The target is the IscA-like FeS cluster assembly protein from Oscillatoriales.

Target sequence: MIHLTQSATNEVLRQQSRKNDSNLLFRLGVKSGGCCDWVYTFSLEPSATANDGVYQCGSIKIVIDSHSAPYLEGLTLDYSEDLMGGGFRFDNPNAAKTCSCGHSFVRKS

Starting minibinder sequence: SELDELLEEFIKNYRELMDSEYSLFFSEQSRENFEKVMEEVRKDPELKRILLSLYREMKKEIEENGGEPIFYYLSLRDKFNPYLREYKARQ

Computed backbone of the complex, before any changes:
């Protein structure tokens, strides 16, 4: 199960509003790369596909493909603002190590 | 100047990332905050020196290790933010 803090939820809502579509799905995923083995990915998309799991998290519909799902189980997505801009923060129980940028990780064995 | 050219290079590239497919890596407020900070950096030699030192290190790391530039820029942002907070607290 994926958890979004209120701060992260509010930011996704602001991003949806910027695109003038409050029904956009919030896709979370992983791909190989980055400074570690895996990097988080996200986008706003109009629809899911057959291989997607769709999850309601508060007011946000989250989409995760079947490949990414085990890498993200139990993830808490947070958001913090900062002087040179803020961003999403990842608290991932599946990560053995997180790189300094916070956007890539090494999976627990 | 050479430092001013390097700073404008950094600013241009950062703006391009905020307008790209990677825009969700940046908060909705990020463009306004970035522009405010860059105006301060232009006026303050200490901030400029530190930011450009981080930028030079980042460019070297990309050259040596490869990878997508976006993740290096996010790391630079996160390294600079604590310094900027400390700098602001002293003002």
């Amino acid at each position: 199960m994926i958890h979004l803090t209120q701060s992260a939820t509010n930011e996704v809502l602001r991003q949806q509003s910027r695109k003038n579509d409050s029904n956009l799905l919030f896709r979370l995923g992983v791909k190989s790369g980055g400074c570690c083995d895996w990097v988080y990915t996200f986008s706003l998309e109009p629809s899911a596909t057959a291989n997607d799991g769709v999850y309601q998290c508060g007011s946000i519909k989250i989409v995760i493909d079947s490949h990414s799902a085990p890498y993200l189980e139990g993830l808490t997505l947070d958001y913090s603002e900062d002087l040179m801009g803020g961003g999403f923060r990842f608290d991932n129980p599946n990560a053995a190590k997180t790189c300094s940028c916070g956007h890539s990780f090494v999976r627990k064995s | 100047s050479e430092l001013d050219e390097l700073l404008e290079e950094f600013i241009k590239n950062y703006r391009e990332l905020m307008d790209s497919e990677y825009s969700l890596f940046f908060s909705e407020q990020s463009r306004e905050n970035f522009e405010k900070v860059m105006e301060e950096v232009r006026k303050d030699p200490e901030l400029k020196r530190i930011l450009l030192s981080l930028y030079r290190e980042m460019k070297k790391e990309i050259e040596e290790n490869g990878g997508e530039p976006i993740f290096y820029y996010l790391s630079l942002r996160d390294k600079f933010n604590p310094y900027l907070r400390e700098y602001k607290a002293r003002q």

Every structure and binding effect described here is a computational prediction, not a measurement.

## Variant 1: p.Asn81Lys

The replacement p.Asn81Lys decreases predicted affinity relative to the template, the best design so far, which here is the starting sequence. Binder Asn81, in helix 4, lies against target Asp82 and Met84 and hydrogen-bonds to the backbone of Met84 and Gly85. The variant has no reliably modelled complex, but lysine is probably too long to reproduce these bonds.

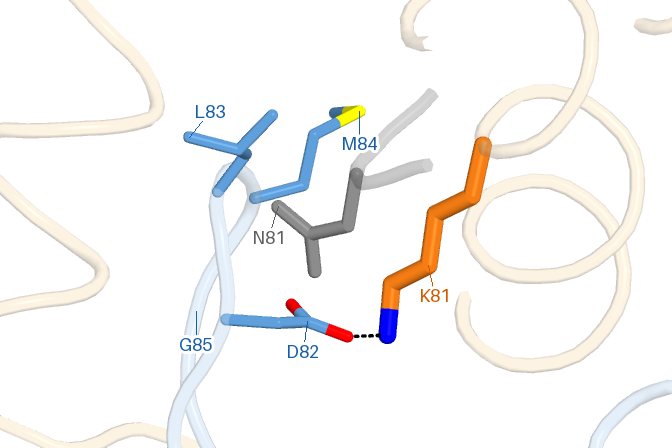
Close-up of p.Asn81Lys, with the old side chain in gray, the new one in orange, and target Asp82, Leu83, Met84 and Gly85 in blue. The close-ups each come from a single predicted structure, whose polar contacts are dashed; the text goes by what most predictions agree on, which may be fewer bonds.

## Variant 2: p.Asn33Asp and p.Leu84Ile

With p.Asn33Asp and p.Leu84Ile together, predicted affinity decreases. Binder Asn33, in helix 2, hydrogen-bonds to target Glu81 and the Asp82 backbone, while binder Leu84, in helix 4, touches target Leu83. The new contacts are uncertain. Aspartate would put a negative charge beside acidic residues, though either replacement could be responsible.

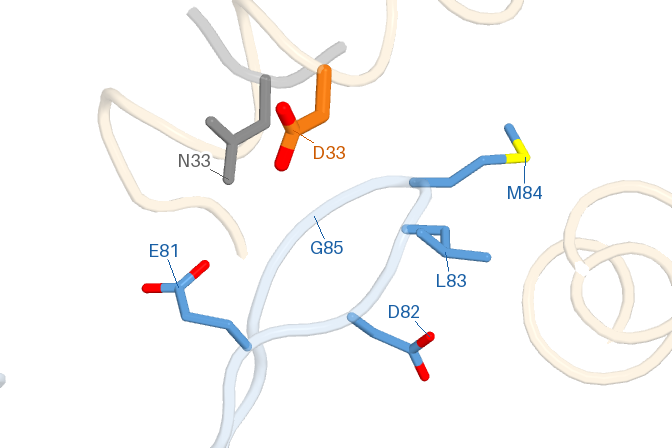
The p.Asn33Asp site with target residues Glu81 through Gly85.

## Variant 3: p.Leu24Val and p.Asp78Met

Combining p.Leu24Val with p.Asp78Met decreases predicted affinity. Binder Leu24, in the loop before helix 2, rests on target Gln15, Phe42, Ser43 and Leu44. Binder Asp78, in helix 4, forms a salt bridge with target Arg89. Valine has less reach and methionine removes a polar group, but with no dependable structure and both changed at once, the cause is unresolved.

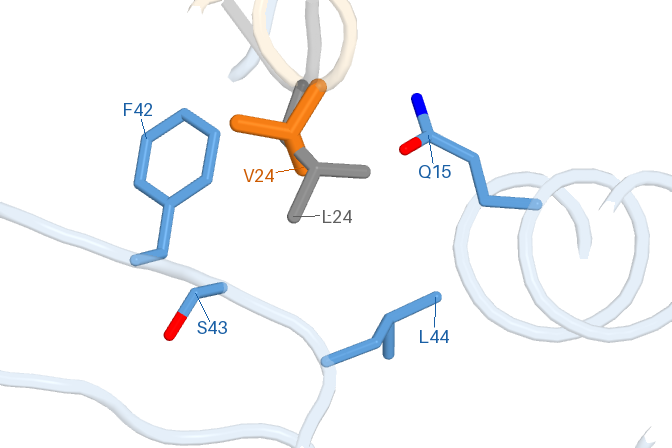
The p.Leu24Val site with target Gln15, Phe42, Ser43 and Leu44.

## Variant 4: p.Ser75Ile

After p.Ser75Ile, predicted affinity is about the same, and the template is kept. Binder Ser75, in helix 4, hydrogen-bonds to target Ser100 and touches Cys101. Isoleucine retains only the Cys101 contact, while binder Asn81 gains a hydrogen bond to target Asp82. The serine hydroxyl therefore seems dispensable, or its loss is offset.

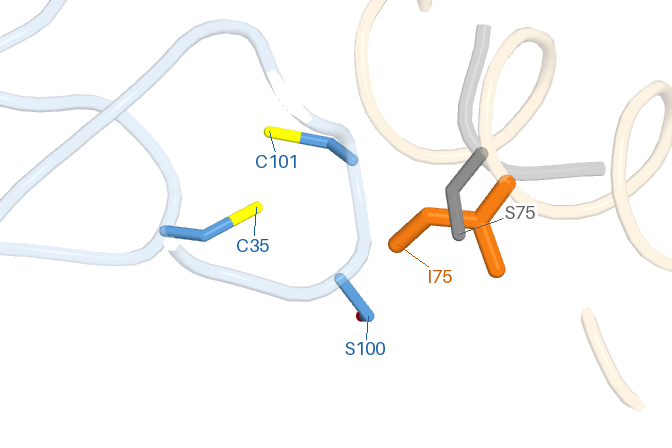
View of p.Ser75Ile with target Cys35, Ser100 and Cys101.

## Variant 5: p.Phe34Val and p.Arg85Glu

The pair p.Phe34Val and p.Arg85Glu brings a decrease in predicted affinity. Binder Phe34, in helix 2, is among the hydrophobic side chains around target Met84. Binder Arg85, in helix 4, makes a salt bridge with target Asp82 and leans on Leu83. The variant cannot be placed with confidence. Valine may leave Met84 less covered, and glutamate may repel Asp82.

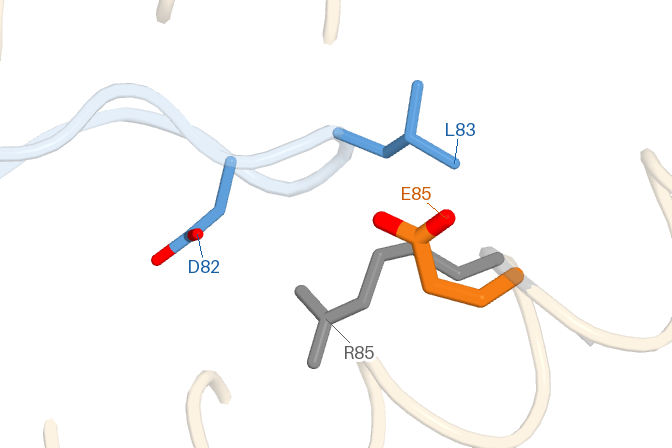
View of p.Arg85Glu with target Asp82 and Leu83.

## Variant 6: p.Asn81Asp

Introducing p.Asn81Asp decreases predicted affinity. Aspartate is nearly the size of binder Asn81, but it is charged and its side chain cannot donate hydrogen bonds to the target backbone at Met84 and Gly85. Its actual contacts are unresolved. Taken with the lysine result, this suggests that the site prefers a neutral amide to either charge.

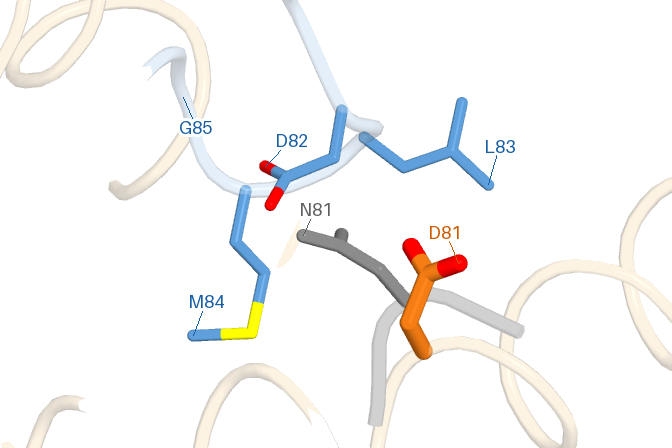
Close-up of p.Asn81Asp with target Asp82, Leu83, Met84 and Gly85.

## Variant 7: p.Ser27Asn and p.Arg77Tyr

When p.Ser27Asn accompanies p.Arg77Tyr, predicted affinity decreases sharply. Ser27, in the binder loop, hydrogen-bonds to target Tyr79 and Glu81 and pairs backbone to backbone with Gly86. Binder Arg77, in helix 4, also bonds to the target Gly86 backbone and lies against Met84. No trustworthy arrangement emerges for the variant. A larger amide or a rigid ring may fit poorly so close to the target backbone, but their effects cannot be separated.

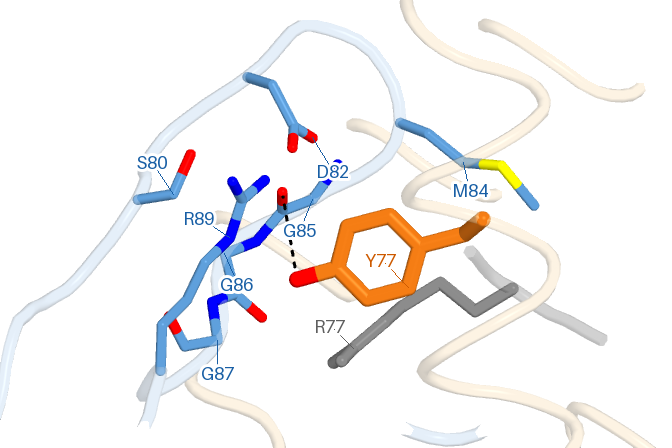
The p.Arg77Tyr site with target residues including Met84, Gly86 and Arg89.

## Variant 8: p.Leu24Ile and p.Glu68Asp

This variant carries p.Leu24Ile and p.Glu68Asp, and its predicted affinity decreases. Both positions lie in binder loops, with Leu24 on the patch around target Phe42 and Glu68 in a salt bridge with target Lys31. The new geometry is uncertain. Different branching could disturb the packing, or the shorter acid could fall short of Lys31.

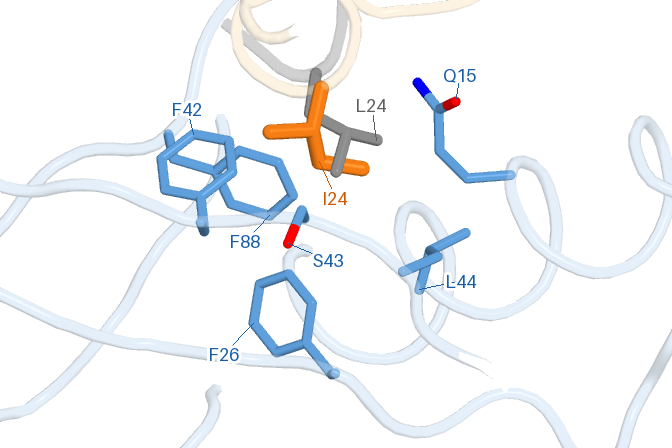
View of p.Leu24Ile with target residues including Gln15, Phe42 and Leu44.

## Variant 9: p.Ser30Leu

With p.Ser30Leu, predicted affinity decreases. Binder Ser30, in helix 2, hydrogen-bonds to the backbone of target Gly86. Leucine lacks the hydroxyl and, perhaps more importantly, adds bulk where the chains approach closely. Crowding remains an inference, since the modelled complex is unreliable.

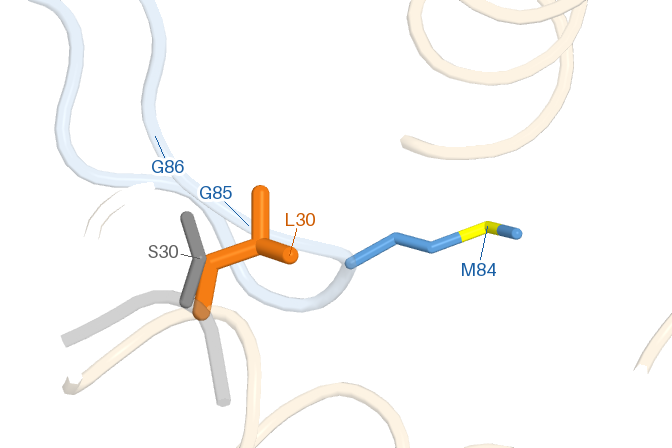
Close-up of p.Ser30Leu with target Met84, Gly85 and Gly86.

## Variant 10: p.Leu74Gly and p.Ser75Tyr

The neighbouring replacements p.Leu74Gly and p.Ser75Tyr decrease predicted affinity. In the template, binder Leu74 touches target His103, and binder Ser75 meets target Ser100 and Cys101. The variant's contacts cannot be read reliably. Glycine removes a packing side chain and tends to destabilize helices, while tyrosine may be too large here, so either could contribute.

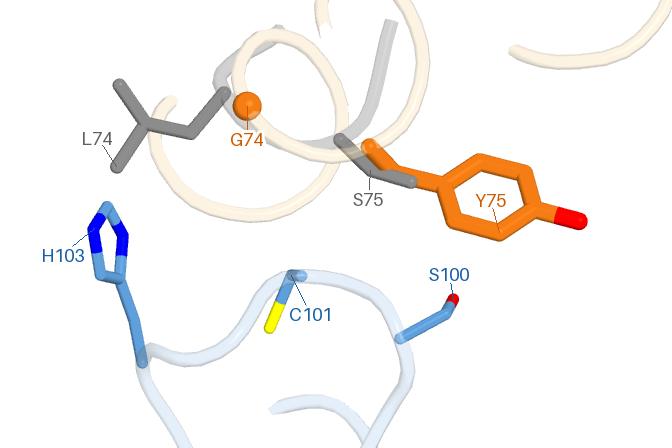
View of p.Ser75Tyr and p.Leu74Gly with target Ser100, Cys101 and His103.

## Variant 11: p.Phe25Tyr and p.Asp78Asn

With p.Phe25Tyr and p.Asp78Asn together, predicted affinity increases greatly, and this variant becomes the template. Tyr25, in the binder loop, keeps the phenylalanine's contacts with target Phe42 and His103. Binder position 78 exchanges its salt bridge with target Arg89 for hydrogen bonds to the backbone of Ser100 and Cys101.

Elsewhere, binder Ser27 trades a hydrogen bond with target Tyr79 for one with the Gly86 backbone. Binder Glu28 gains a salt bridge with target Arg14 but nears the like-charged Glu11. Binder Ser30 loses its bond to target Gly86, and binder Asn81 its packing against target Met84. The Asn78 amide, which can both donate and accept hydrogen bonds, plausibly suits the target's loop backbone, but neither replacement is tested alone.

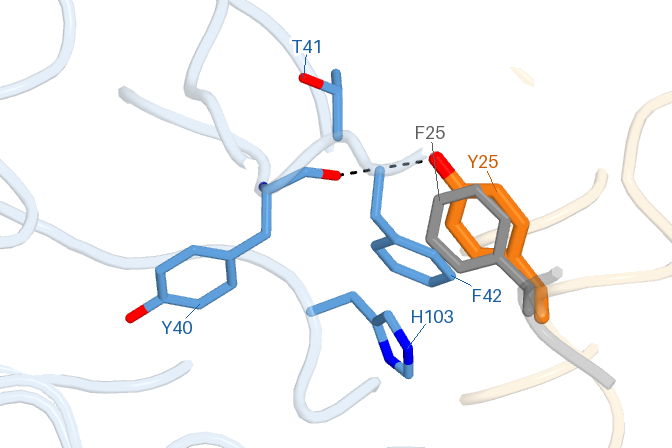
The p.Phe25Tyr site with target Tyr40, Thr41, Phe42 and His103.

## Variant 12: p.Leu24Met

On the new template, p.Leu24Met leaves predicted affinity essentially unchanged and is not carried forward. Methionine touches target Gln15 and Phe42 just as leucine does, so a flexible hydrophobic side chain of similar size appears to serve equally well.

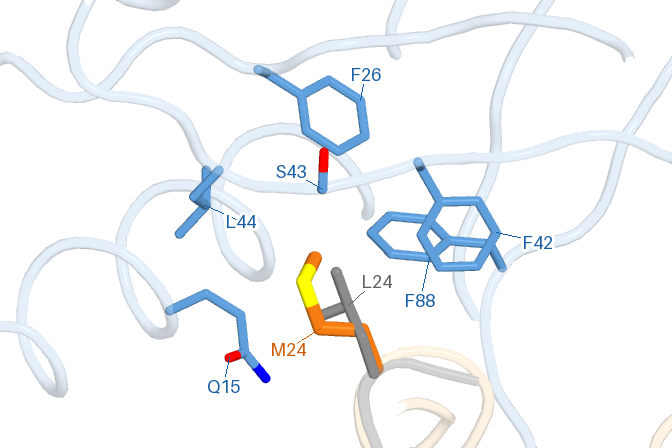
Close-up of p.Leu24Met with target residues including Gln15 and Phe42.

## Variant 13: p.Leu84Tyr

The replacement p.Leu84Tyr causes a large decrease in predicted affinity. In the template, binder Leu84 contacts target Leu83 and Met84, whereas tyrosine contacts only Leu83. Binder Gln29 also loses a backbone hydrogen bond to target Glu81, although binder Ser30 regains its bond to target Gly86 and binder Glu28 is no longer near target Glu11. The large, more polar ring may fit this hydrophobic spot poorly, but the contacts do not fully explain the size of the effect.

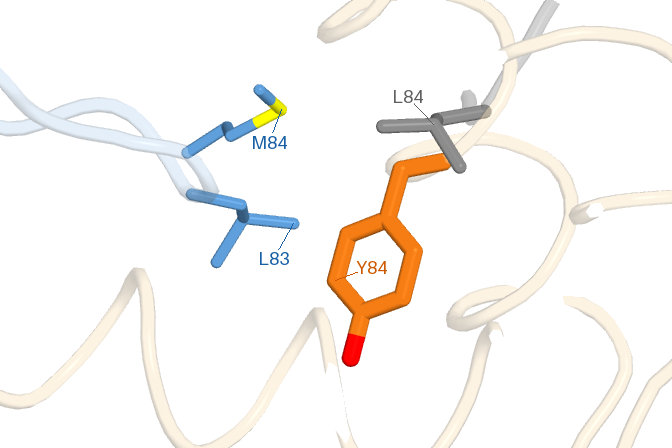
View of p.Leu84Tyr with target Leu83 and Met84.

## Variant 14: p.Leu24Met and p.Ser75Leu

Pairing p.Leu24Met with p.Ser75Leu decreases predicted affinity steeply. Binder Met24 reaches target Phe26 and Leu44 as well as Gln15 and Phe42. Binder Leu75 still touches target Ser100 and Cys101, but the hydrogen bond to Ser100 is gone. Binder Glu28 and Gln29 lose their backbone bonds to target Tyr79 and Glu81, respectively, and Glu28 moves away from target Glu11.

Because p.Leu24Met alone is neutral, Leu75 or the combination is the likely cause. The missing hydroxyl is an incomplete explanation, since the earlier template tolerates isoleucine here.

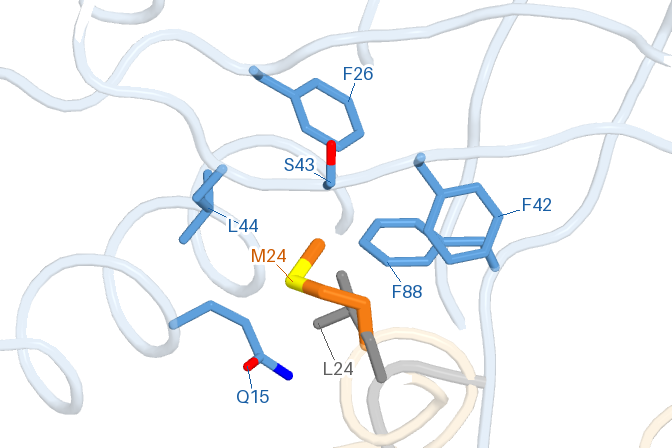
The p.Leu24Met site with target residues including Gln15, Phe26, Phe42 and Leu44.

## Variant 15: p.Phe10Tyr and p.Tyr25Pro

After p.Phe10Tyr and p.Tyr25Pro, predicted affinity decreases. Both binder positions keep their partners: Tyr10, in helix 1, touches target Met84, and Pro25 touches target Phe42 and His103. However, binder Tyr14 loses contact with target Met84, and binder Ser27 gives up its hydrogen bonds to target Gly86 while gaining one to Tyr79. Binder Ser30 gains bonds to target Glu81 and Gly86. Proline may reshape the loop, or the added hydroxyl may disturb the cluster around Met84.

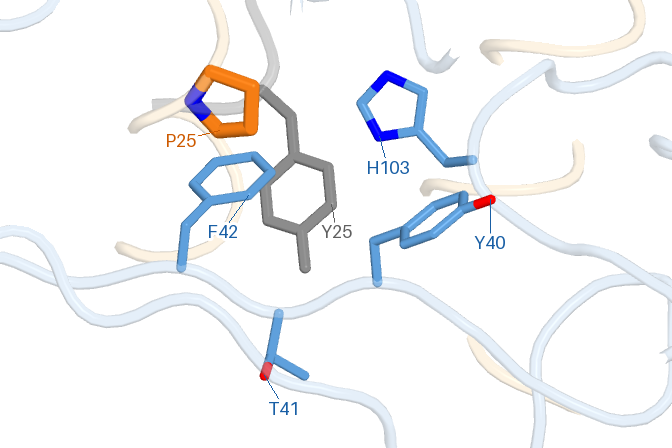
Close-up of p.Tyr25Pro with target Tyr40, Thr41, Phe42 and His103.

## Variant 16: p.Glu28Arg

Introducing p.Glu28Arg increases predicted affinity, making this variant the template. Glu28, in the binder loop, forms a salt bridge with target Arg14 but sits near the negative Glu11. Arginine keeps the packing against Arg14 and the backbone hydrogen bond to target Tyr79, and adds a backbone bond to Glu81. Binder Ser30 again bonds to target Gly86, and binder Asn81 again packs against target Met84. These gains and relief from Glu11 may outweigh the lost salt bridge and the new like-charge pairing with Arg14.

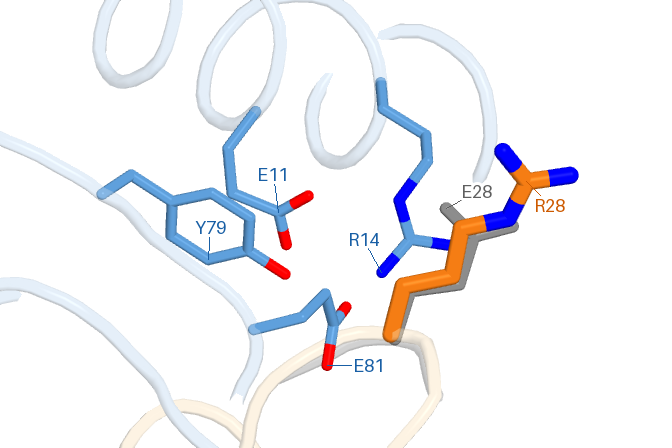
View of p.Glu28Arg with target Glu11, Arg14, Tyr79 and Glu81.

## The resulting design

Variant 16 is the best design overall. It carries p.Phe25Tyr, p.Glu28Arg and p.Asp78Asn, with a large increase in predicted affinity over the start and a confidently modelled interface.

Final sequence: SELDELLEEFIKNYRELMDSEYSLYFSRQSRENFEKVMEEVRKDPELKRILLSLYREMKKEIEENGGEPIFYYLSLRNKFNPYLREYKARQ

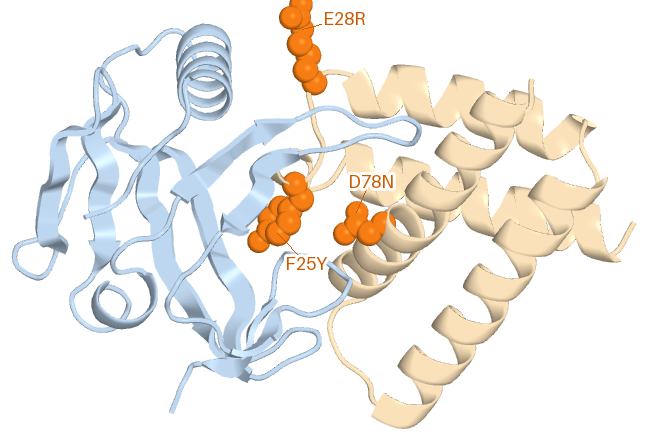
The whole final complex, with the target in pale blue, the binder in pale orange and the side chains that differ from the start as orange spheres.

## What this target wants from a binder

The predictions favor a hydrophobic pocket around target Met84, built from binder Phe10, Tyr14, Phe34, Val37, Met38 and Phe80, with binder Leu84 against target Leu83. Polar binder residues hold the same target loop, from Glu81 to Gly86: small serines at 27 and 30, neutral amides at 33 and 81, and arginines at 77 and 85. The evidence is most direct at binder positions 30, 81 and 84, as the others are changed only in pairs or not at all.

Beyond that loop, the predictions favor leucine or methionine at binder position 24 against target Phe42. They also favor binder Tyr25 beside target Phe42 and His103, combined with binder Asn78 bonding to the target's Ser100 and Cys101 backbone. Arginine is preferred to glutamate at binder position 28. The best design also retains Phe71 and Leu74 against target His103, and Glu68 paired with target Lys31.

In the binder, the predictions argue against a charge at 81, leucine's bulk at 30 and a tyrosine ring at 84. Paired replacements also cast doubt on acids at 33 and 85, β-branched residues at 24, proline at 25, glycine at 74, leucine or tyrosine at 75, and especially Asn27 combined with Tyr77.